# Reading an interface through its mutations: a three-helix binder on a YlbF family regulator

The target is a YlbF family regulator from Clostridia. The structures and binding outcomes described here all come from computer models; nothing was measured.

Target sequence: MRRIDELKKEIIHEILNSEEYREYRRLQSEINRTPDLKRQVDEFRMRNFELQNSENVPDMFAAMENLNKEYADMRNQDIVNRYLMTEITFCRFMRDIYKDIAEAIDIDLDFLG

Starting binder sequence: SEAIERLYFFWRLVSGPDVDLSTESDRKLWKAALLLIAAEYRSLKDPSDKRMYRRVFRKLRRELRAASR

Predicted complex (target, then binder):
Amino acid sequence: MRRIDELKKEIIHEILNSEEYREYRRLQSEINRTPDLKRQVDEFRMRNFELQNSENVPDMFAAMENLNKEYADMRNQDIVNRYLMTEITFCRFMRDIYKDIAEAIDIDLDFLG
Amino acid sequence: SEAIERLYFFWRLVSGPDVDLSTESDRKLWKAALLLIAAEYRSLKDPSDKRMYRRVFRKLRRELRAASR
């Protein structure tokens, strides 16, 4: 086994034991215990993902406000608000790792823009 | 699907509120994400997965190019 494979296992272990990951998973588990809430959260996350990556949206801000209003009852629940915030926090934690790697590697990606 | 979950993760990594595409480090991160999305796209079989990968790729690349002006 290559040394890098050993290091990958070690960093995965540390990520899984991080407070950011544990808190995200704890809240996810709580939401998963309420099937109707889980369904609404998953629908909102998917629709938001699709909307923010849609082409030719004349007023993205208005479209996002309308989506937020459609799910307001769900989004205003404390557990959902906390869950969505921990997702952001965990993704920021992961982004810092990926960003350091990307900065260190000098692959010519100019063709991407 | 697992492919969409990975795509969502890549999108979340680059779309955070503290991302600043005026910095070389964030532009490099976006370029790396675009490369990975393109690489995975080639092996996808589900048409809906492929469609979503194309949408995210095109959106991110367009934003990257706009920030480079």

The starting binder is a bundle of three helices. In the model, helix 1 lies against the target's helices: binder Leu7, Tyr8 and Trp11 touch the target's Phe49, while Phe9 and Leu13 reach its Met94 and Tyr98. Helix 2 runs along the target's Lys99 and on to its tail, where binder Lys31 pairs with the target's Asp110. Helix 3 covers the target's Phe49 and Asn53 with Val56, and Leu64 meets its Gly113. Before helix 2, binder Asp18 sits between two positive target residues, Arg92 and Arg95.

Each candidate below is compared with the baseline, the best design so far. A candidate's mutations are kept only if it replaces the baseline.

## Thr23Val, Ser25Lys, Lys31Arg

Q: Is complex formation with the target favoured or disfavoured by Thr23Val, Ser25Lys and Lys31Arg together?

A: Neither; predicted binding is about the same, and the baseline stays. Position 23 has no steady contact either way. Lys25 keeps Ser25's contacts with the target's Lys99 and Glu103 and adds salt bridges to its Asp100 and Glu103. Arg31 gives up the salt bridge to the target's Asp110 and the contact with Leu112, but hydrogen-bonds to the backbone of Gly113. Perhaps these polar gains and losses roughly cancel.

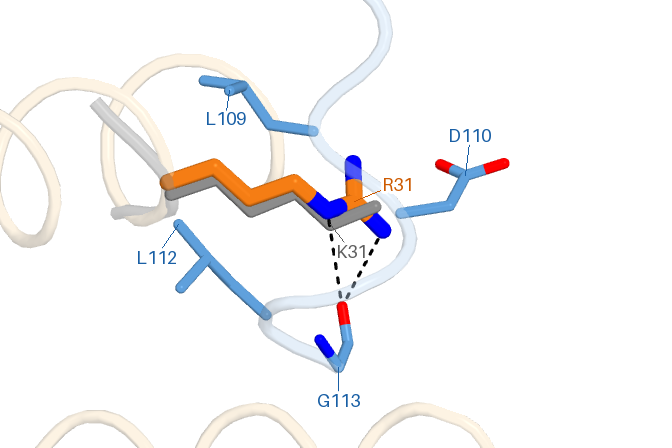
Lys31Arg with the target's Leu109, Asp110, Leu112 and Gly113; the old side chain is gray, the new one orange and the target's residues blue. The close-ups each come from a single predicted structure, whose polar contacts are dashed; a bond that most other predictions lack is treated as absent in the text.

## Tyr8Thr, Leu13Met

Q: Does combining Tyr8Thr with Leu13Met confer improved recognition of the target?

A: No, predicted recognition worsens by a large margin, and the baseline stays. Tyr8 touches the target's Arg45, Phe49 and Glu87, with a hydrogen bond to Glu87. Leu13 sits on the target's Met94, Arg95 and Tyr98. The model cannot place the altered binder reliably, so the new contacts are unknown. Threonine is small and has no ring, which may cost contact with Phe49.

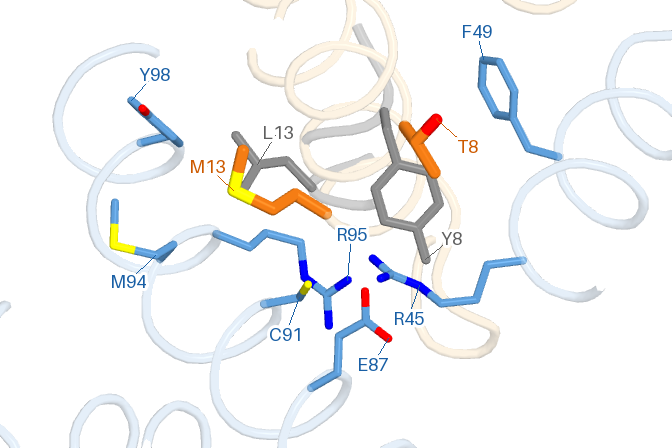
Leu13Met and Tyr8Thr near the target's Arg45, Phe49, Glu87, Cys91, Met94, Arg95 and Tyr98.

## Ile4Thr, Trp11Tyr, Asp26Ser, Lys28Glu

Q: I'm sorry to bother you, but could you say whether Ile4Thr, Trp11Tyr, Asp26Ser and Lys28Glu make a favourable set for binding the target?

A: No, unfavourable: predicted binding is far worse, and the baseline stays. Ile4 only grazes the target's Phe49, and Lys28 its Ala102 and Glu103. Trp11 covers the target's Phe49 and Gln52, and Asp26 pairs with its Lys99. No reliable placement emerges for the new side chains. Serine cannot replace Asp26's charge, and Glu28 puts a negative charge near the target's Glu103; either may hurt.

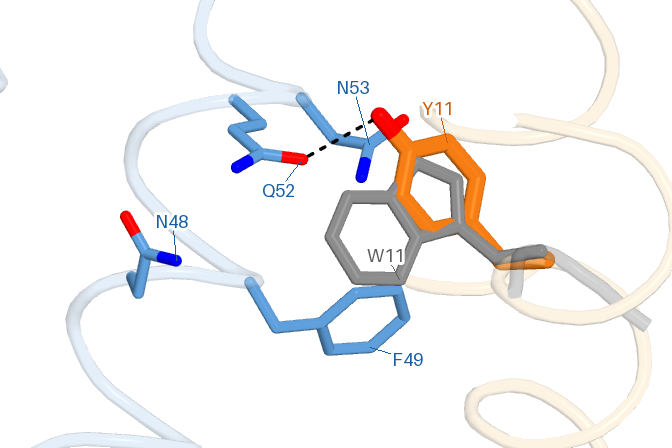
Trp11Tyr beside the target's Asn48, Phe49, Gln52 and Asn53.

## Trp11Asn, Asp26Leu, Ala32Ile, Leu64Glu

Q: Is the combination of Trp11Asn, Asp26Leu, Ala32Ile and Leu64Glu something I'd regret ordering, binding-wise?

A: Probably; predicted binding gets worse, and the baseline stays. Asn11 still touches the target's Phe49 but loses Gln52. Leu26 lies on the target's Arg95 and Lys99 without the salt bridge to Lys99. Ile32 gains contact with the target's Ala102, while Glu64 keeps only a light touch on Leu112 and Gly113. Losing the tryptophan's broad aromatic surface may matter, though four mutations arrive together.

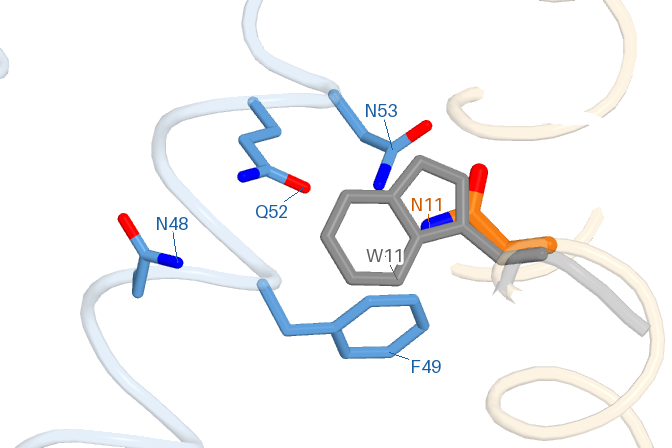
Trp11Asn beside the target's Asn48, Phe49, Gln52 and Asn53.

## Tyr8Gln, Arg12Tyr, Leu29Met

Q: Would the Tyr8Gln, Arg12Tyr, Leu29Met variant be a stronger or a weaker candidate for binding the target?

A: Weaker, the model predicts, and the baseline stays. Gln8 still touches the target's Phe49 but loses Arg45 and Glu87, including the hydrogen bond to Glu87. Tyr12 swaps Arg12's firm contact with the target's Cys91 for light ones around it. Met29 keeps Arg95 and Lys99 but loses Tyr98. The thinner contact at all three positions fits the result, without showing which matters most.

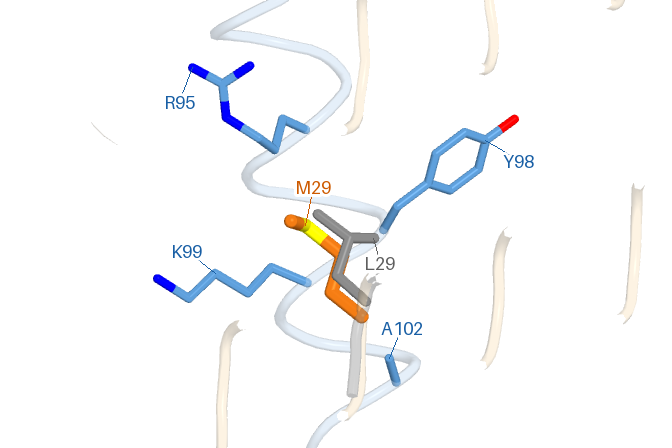
Leu29Met near the target's Arg95, Tyr98, Lys99 and Ala102.

## Leu7Met, Arg12Val, Leu35Tyr, Arg55Ile

Q: What consequence do Leu7Met, Arg12Val, Leu35Tyr and Arg55Ile have for the binding of the binder to the target?

A: Binding is predicted to become much weaker, and the baseline stays. Leu7 rests on the target's Phe49 and Arg12 on its Cys91. Leu35 lightly touches the target's Leu109 and Leu112, and Arg55 its Glu50, Asn53 and Ser54. The altered binder has no dependable placement, so the contacts cannot say which mutation is responsible.

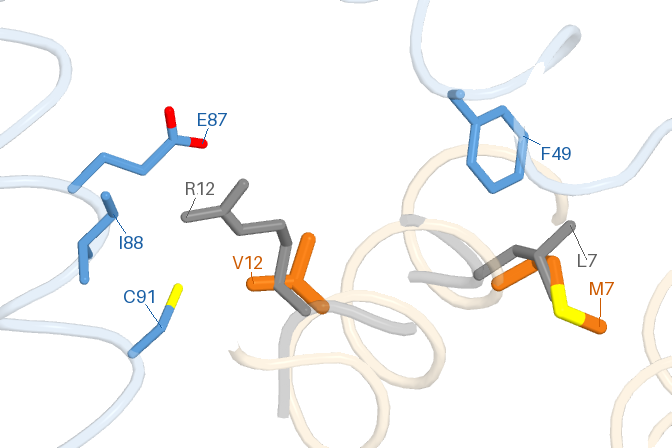
Arg12Val and Leu7Met near the target's Phe49, Glu87, Ile88 and Cys91.

## Lys31Arg, Leu35Trp, Ala38Leu, Lys45Arg

Q: Is complex formation with the target favoured or disfavoured by Lys31Arg, Leu35Trp, Ala38Leu and Lys45Arg?

A: Favoured, by prediction; this candidate becomes the new baseline, and all four mutations carry forward. Arg31 again trades the salt bridge to the target's Asp110 for a hydrogen bond to the backbone of Gly113. Trp35 turns a light touch into firm contact with the target's Ile107 and Leu109. Positions 38 and 45 have no steady contact before or after. Tryptophan's larger nonpolar surface may help at the greasy tail, but its share is not isolated.

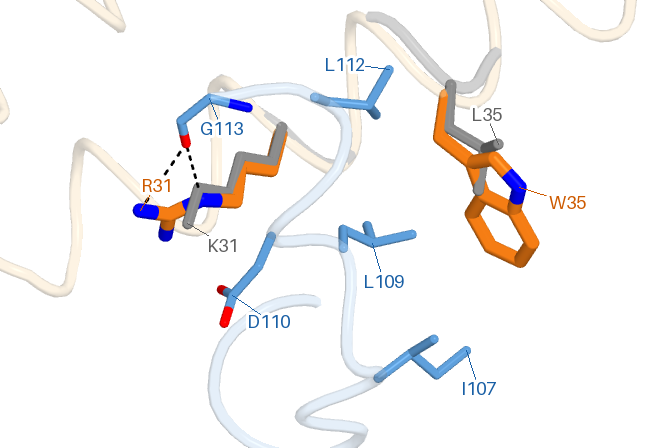
Lys31Arg and Leu35Trp at the target's Ile107, Leu109, Asp110, Leu112 and Gly113.

## Gly16Ser, Thr23Val, Ser25Lys

Q: Does the trio Gly16Ser, Thr23Val and Ser25Lys confer improved recognition of the target?

A: Yes, predicted recognition improves, and all three mutations join the baseline. Ser16 now grazes the target's Arg95, where Gly16 has no steady contact; position 23 still has none. Ser25 only skims the target's Lys99 and Glu103, whereas Lys25 holds both firmly and pairs with Asp100. A positive charge suits this acidic patch, which may contribute.

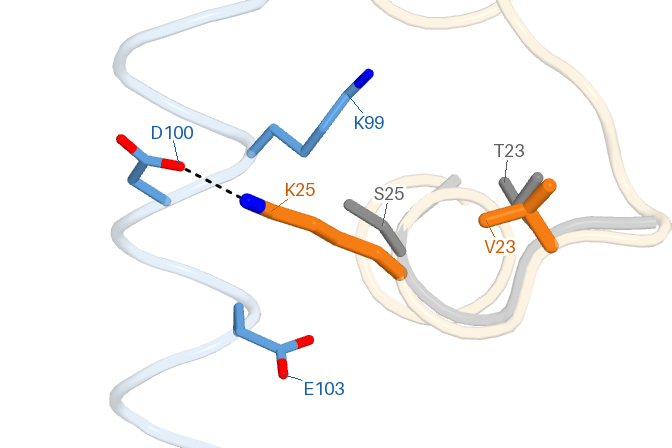
Ser25Lys and Thr23Val near the target's Lys99, Asp100 and Glu103.

## Ser15Thr, Trp30Gln, Glu63Ala

Q: I'm sorry to bother you again, but are Ser15Thr, Trp30Gln and Glu63Ala favourable changes for binding the target?

A: No, unfavourable; predicted binding is worse, and the baseline stays. Thr15 loses Ser15's light touch on the target's Gln52, while positions 30 and 63 have no steady contact before or after. Elsewhere, binder Arg12 loses its contact with the target's Glu87, and Asp18 its salt bridge to Arg95. The direct contacts do not explain the drop.

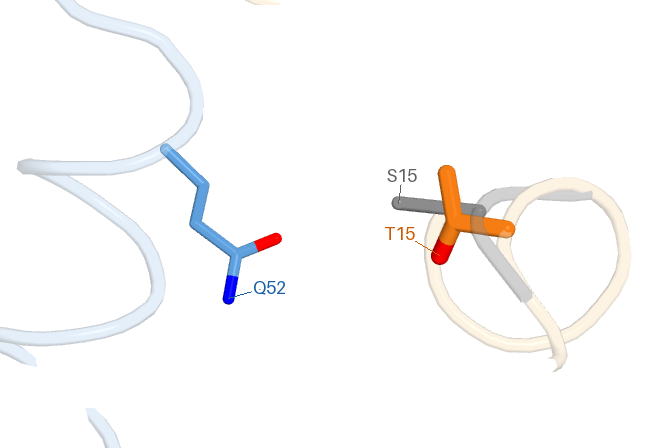
Ser15Thr near the target's Gln52.

## Ser16Tyr, Asp18Leu, Arg31Leu, Arg61Glu

Q: Are Ser16Tyr, Asp18Leu, Arg31Leu and Arg61Glu, taken together, something I'd regret ordering, binding-wise?

A: Probably; predicted binding gets far worse, and the baseline stays. Tyr16 loses the light touch on the target's Arg95. Leu18 still lies on Arg92 and Arg95, but without Asp18's salt bridges. Leu31 gains the target's Leu112 but loses the hydrogen bond to Gly113's backbone. Glu61 loses Arg61's hydrogen bonds to the backbone of Phe111 and Leu112. Losing a negative charge beside two arginines is one plausible cost.

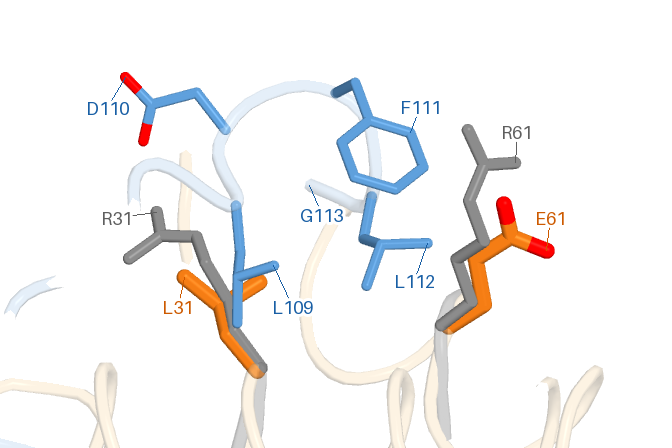
Arg31Leu and Arg61Glu near the target's Leu109, Asp110, Phe111, Leu112 and Gly113.

## Phe10Lys, Ala33Met

Q: Would the Phe10Lys, Ala33Met variant be a stronger or a weaker candidate for binding the target?

A: Stronger, the model predicts, and both mutations enter the new baseline. Position 10 has no steady target contact as phenylalanine or as lysine. Ala33 has none either, but Met33 reaches the target's Tyr98. That added nonpolar contact may help, although the two mutations are not tested apart.

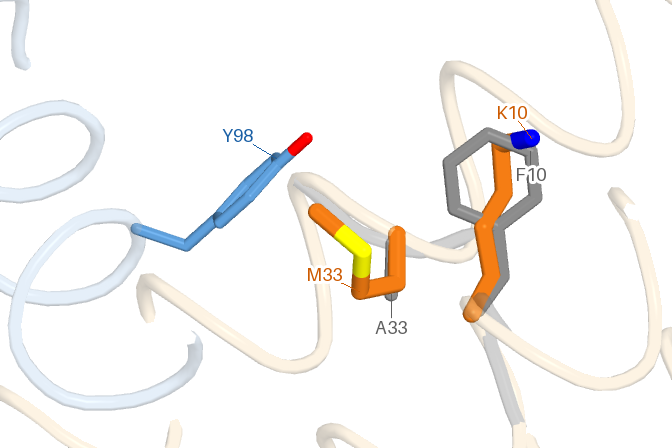
Ala33Met and Phe10Lys near the target's Tyr98.

## Leu29Val, Arg31Leu, Leu34Trp, Trp35Gln

Q: What consequence do Leu29Val, Arg31Leu, Leu34Trp and Trp35Gln have for the binding of the binder to the target?

A: Binding is predicted to become much weaker, and the baseline stays. Val29 keeps the target's Tyr98 and Lys99 but loses Arg95. Leu31 moves from Leu109 to Phe111 and loses the hydrogen bond to Gly113's backbone. Trp34 no longer holds the target's Leu112, nor Gln35 its Ile107 and Leu109. Polar glutamine probably suits this greasy stretch poorly, but all four positions change at once.

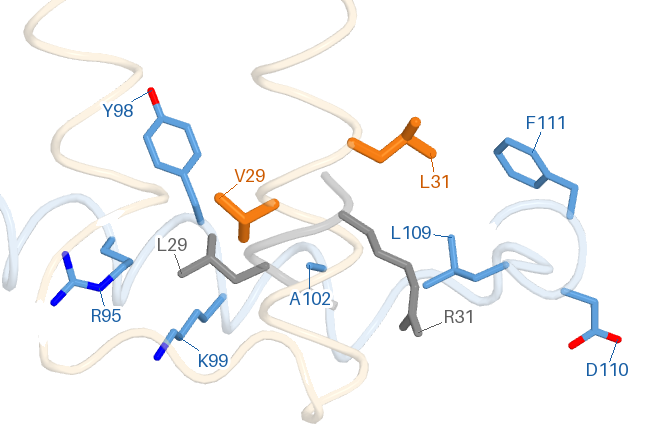
Leu29Val and Arg31Leu near the target's Arg95, Tyr98, Lys99, Ala102, Leu109, Asp110 and Phe111.

## Phe9Leu, Arg12Val, Ala32Tyr

Q: Is complex formation with the target favoured or disfavoured by Phe9Leu, Arg12Val and Ala32Tyr?

A: Disfavoured, by prediction, and the baseline stays. Leu9 loses Phe9's contacts with the target's Met94 and Tyr98. Val12 keeps Cys91 and the backbone hydrogen bond to Arg95, but loses the salt bridge to Glu87. Tyr32 gains the target's Ala102 and Ile105, evidently not enough to compensate. Uncharged valine cannot pair with Glu87, which may be part of the loss.

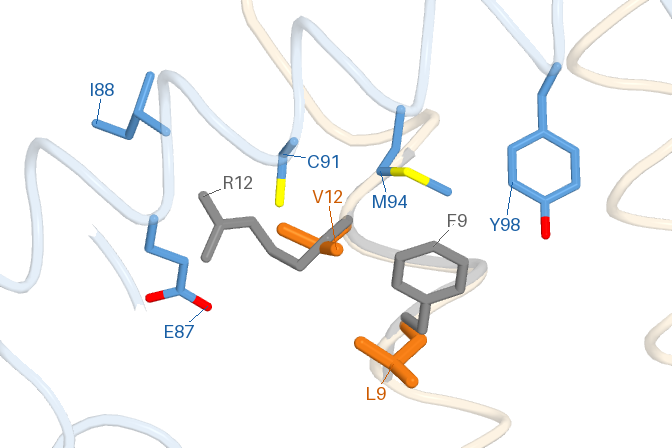
Arg12Val and Phe9Leu near the target's Glu87, Ile88, Cys91, Met94 and Tyr98.

## Ser15Thr, Ser16Leu, Lys28Glu

Q: Does the set Ser15Thr, Ser16Leu and Lys28Glu confer improved recognition of the target?

A: No, predicted recognition worsens, and the baseline stays. Thr15 loses the light touch on the target's Gln52. Leu16 gains Ile88, Cys91, Arg92 and Arg95, so contact alone does not ensure a better result. Glu28 loses Lys28's salt bridge to the target's Asp106 and only grazes Glu103. A negative charge is a likely misfit beside those acids.

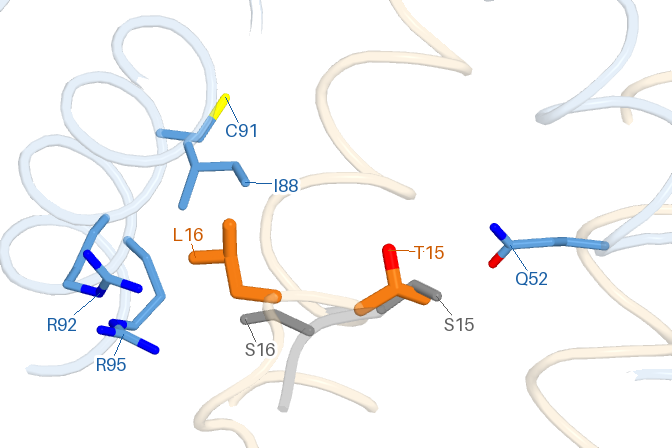
Ser16Leu and Ser15Thr near the target's Gln52, Ile88, Cys91, Arg92 and Arg95.

## Arg55Ala, Val56Leu, Lys59Arg

Q: I'm sorry to bother you once more, but is the trio Arg55Ala, Val56Leu and Lys59Arg favourable for binding the target?

A: No, unfavourable; predicted binding is worse, and the baseline stays. Ala55 keeps only a light touch on the target's Asn53. Leu56 holds Asn53 but loses Phe49. Arg59 loses Lys59's hydrogen bond to the backbone of Gln52, leaving light contacts nearby. Alanine's shorter side chain may explain the weaker hold at position 55.

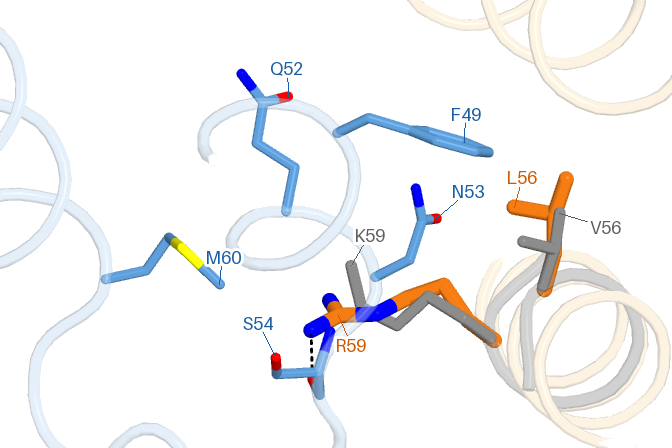
Lys59Arg and Val56Leu near the target's Phe49, Gln52, Asn53, Ser54 and Met60.

## Trp11Tyr, Ser16Trp

Q: Is pairing Trp11Tyr with Ser16Trp something I'd regret ordering, binding-wise?

A: Probably; predicted binding gets worse, and the baseline stays. Tyr11 keeps the target's Phe49, adds Asn53 and hydrogen-bonds to Gln52. Trp16 loses Ser16's light touch on Arg95. The contacts at position 11 look respectable, so they do not account for the decline.

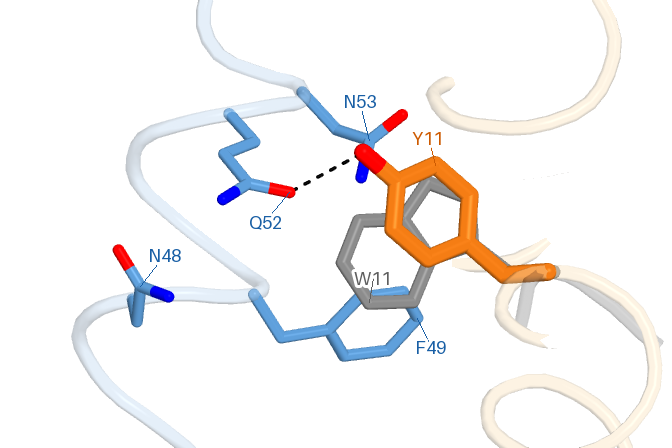
Trp11Tyr beside the target's Asn48, Phe49, Gln52 and Asn53.

## Val19Thr, Lys59Leu, Leu64Ala

Q: Would the Val19Thr, Lys59Leu, Leu64Ala variant be a stronger or a weaker candidate for binding the target?

A: Much weaker, the model predicts, and the baseline stays. Thr19 exchanges Val19's contact with the target's Arg95 for a hydrogen bond to it. Leu59 touches Asn53 but loses the hydrogen bond to Gln52's backbone. Ala64 barely reaches Gly113, which Leu64 holds firmly. Alanine's smaller side chain may leave the tail less covered.

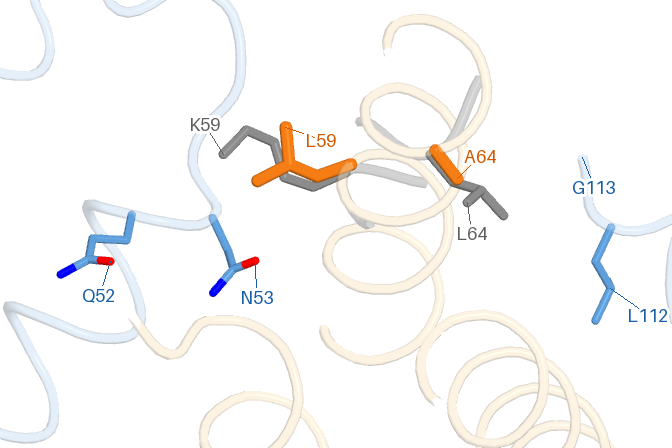
Lys59Leu and Leu64Ala near the target's Gln52, Asn53, Leu112 and Gly113.

## The final design

The best design is the baseline that gained Phe10Lys and Ala33Met, on top of the seven mutations carried forward earlier. Its predicted binding is far better than the starting design's.

Final binder sequence: SEAIERLYFKWRLVSSPDVDLSVEKDRKLWRAMLWLILAEYRSLRDPSDKRMYRRVFRKLRRELRAASR

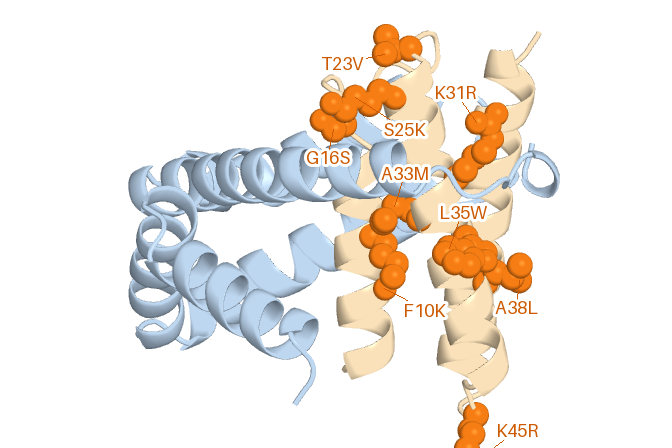
The whole final complex, with the target pale blue, the binder pale orange and the side chains that differ from the start shown as orange spheres.

## What this target wants from a binder

The predictions favor a mostly nonpolar, partly aromatic helix 1 against the target's Phe49, Met94 and Tyr98: Leu7, Tyr8, Phe9, Trp11 and Leu13. Every replacement tried at these positions belongs to a weaker candidate, though always in company. Arg12 belongs with this group, near the target's Glu87; tyrosine and valine both appear only in weaker candidates.

Charge should be matched. Asp18 suits the target's Arg92 and Arg95, and Asp26 its Lys99. Lys25 and Lys28 suit the acidic stretch of Asp100, Glu103 and Asp106, where Glu28 fares poorly in both of its candidates.

At the tail, the predictions favor Trp35 and Leu34 on nonpolar residues, Leu64 on Gly113, and Arg31 and Arg61 hydrogen-bonding to the backbone. Leu31 appears only in much weaker candidates. Met33 adds contact with Tyr98. On helix 3, Val56 and Lys59 are best left alone on present evidence.

What to avoid is shrinking the aromatic residues, reversing charges, and placing bulky residues at position 16, where tyrosine, leucine and tryptophan all appear in weaker candidates. Since every candidate combines mutations, these are leanings rather than proven single effects.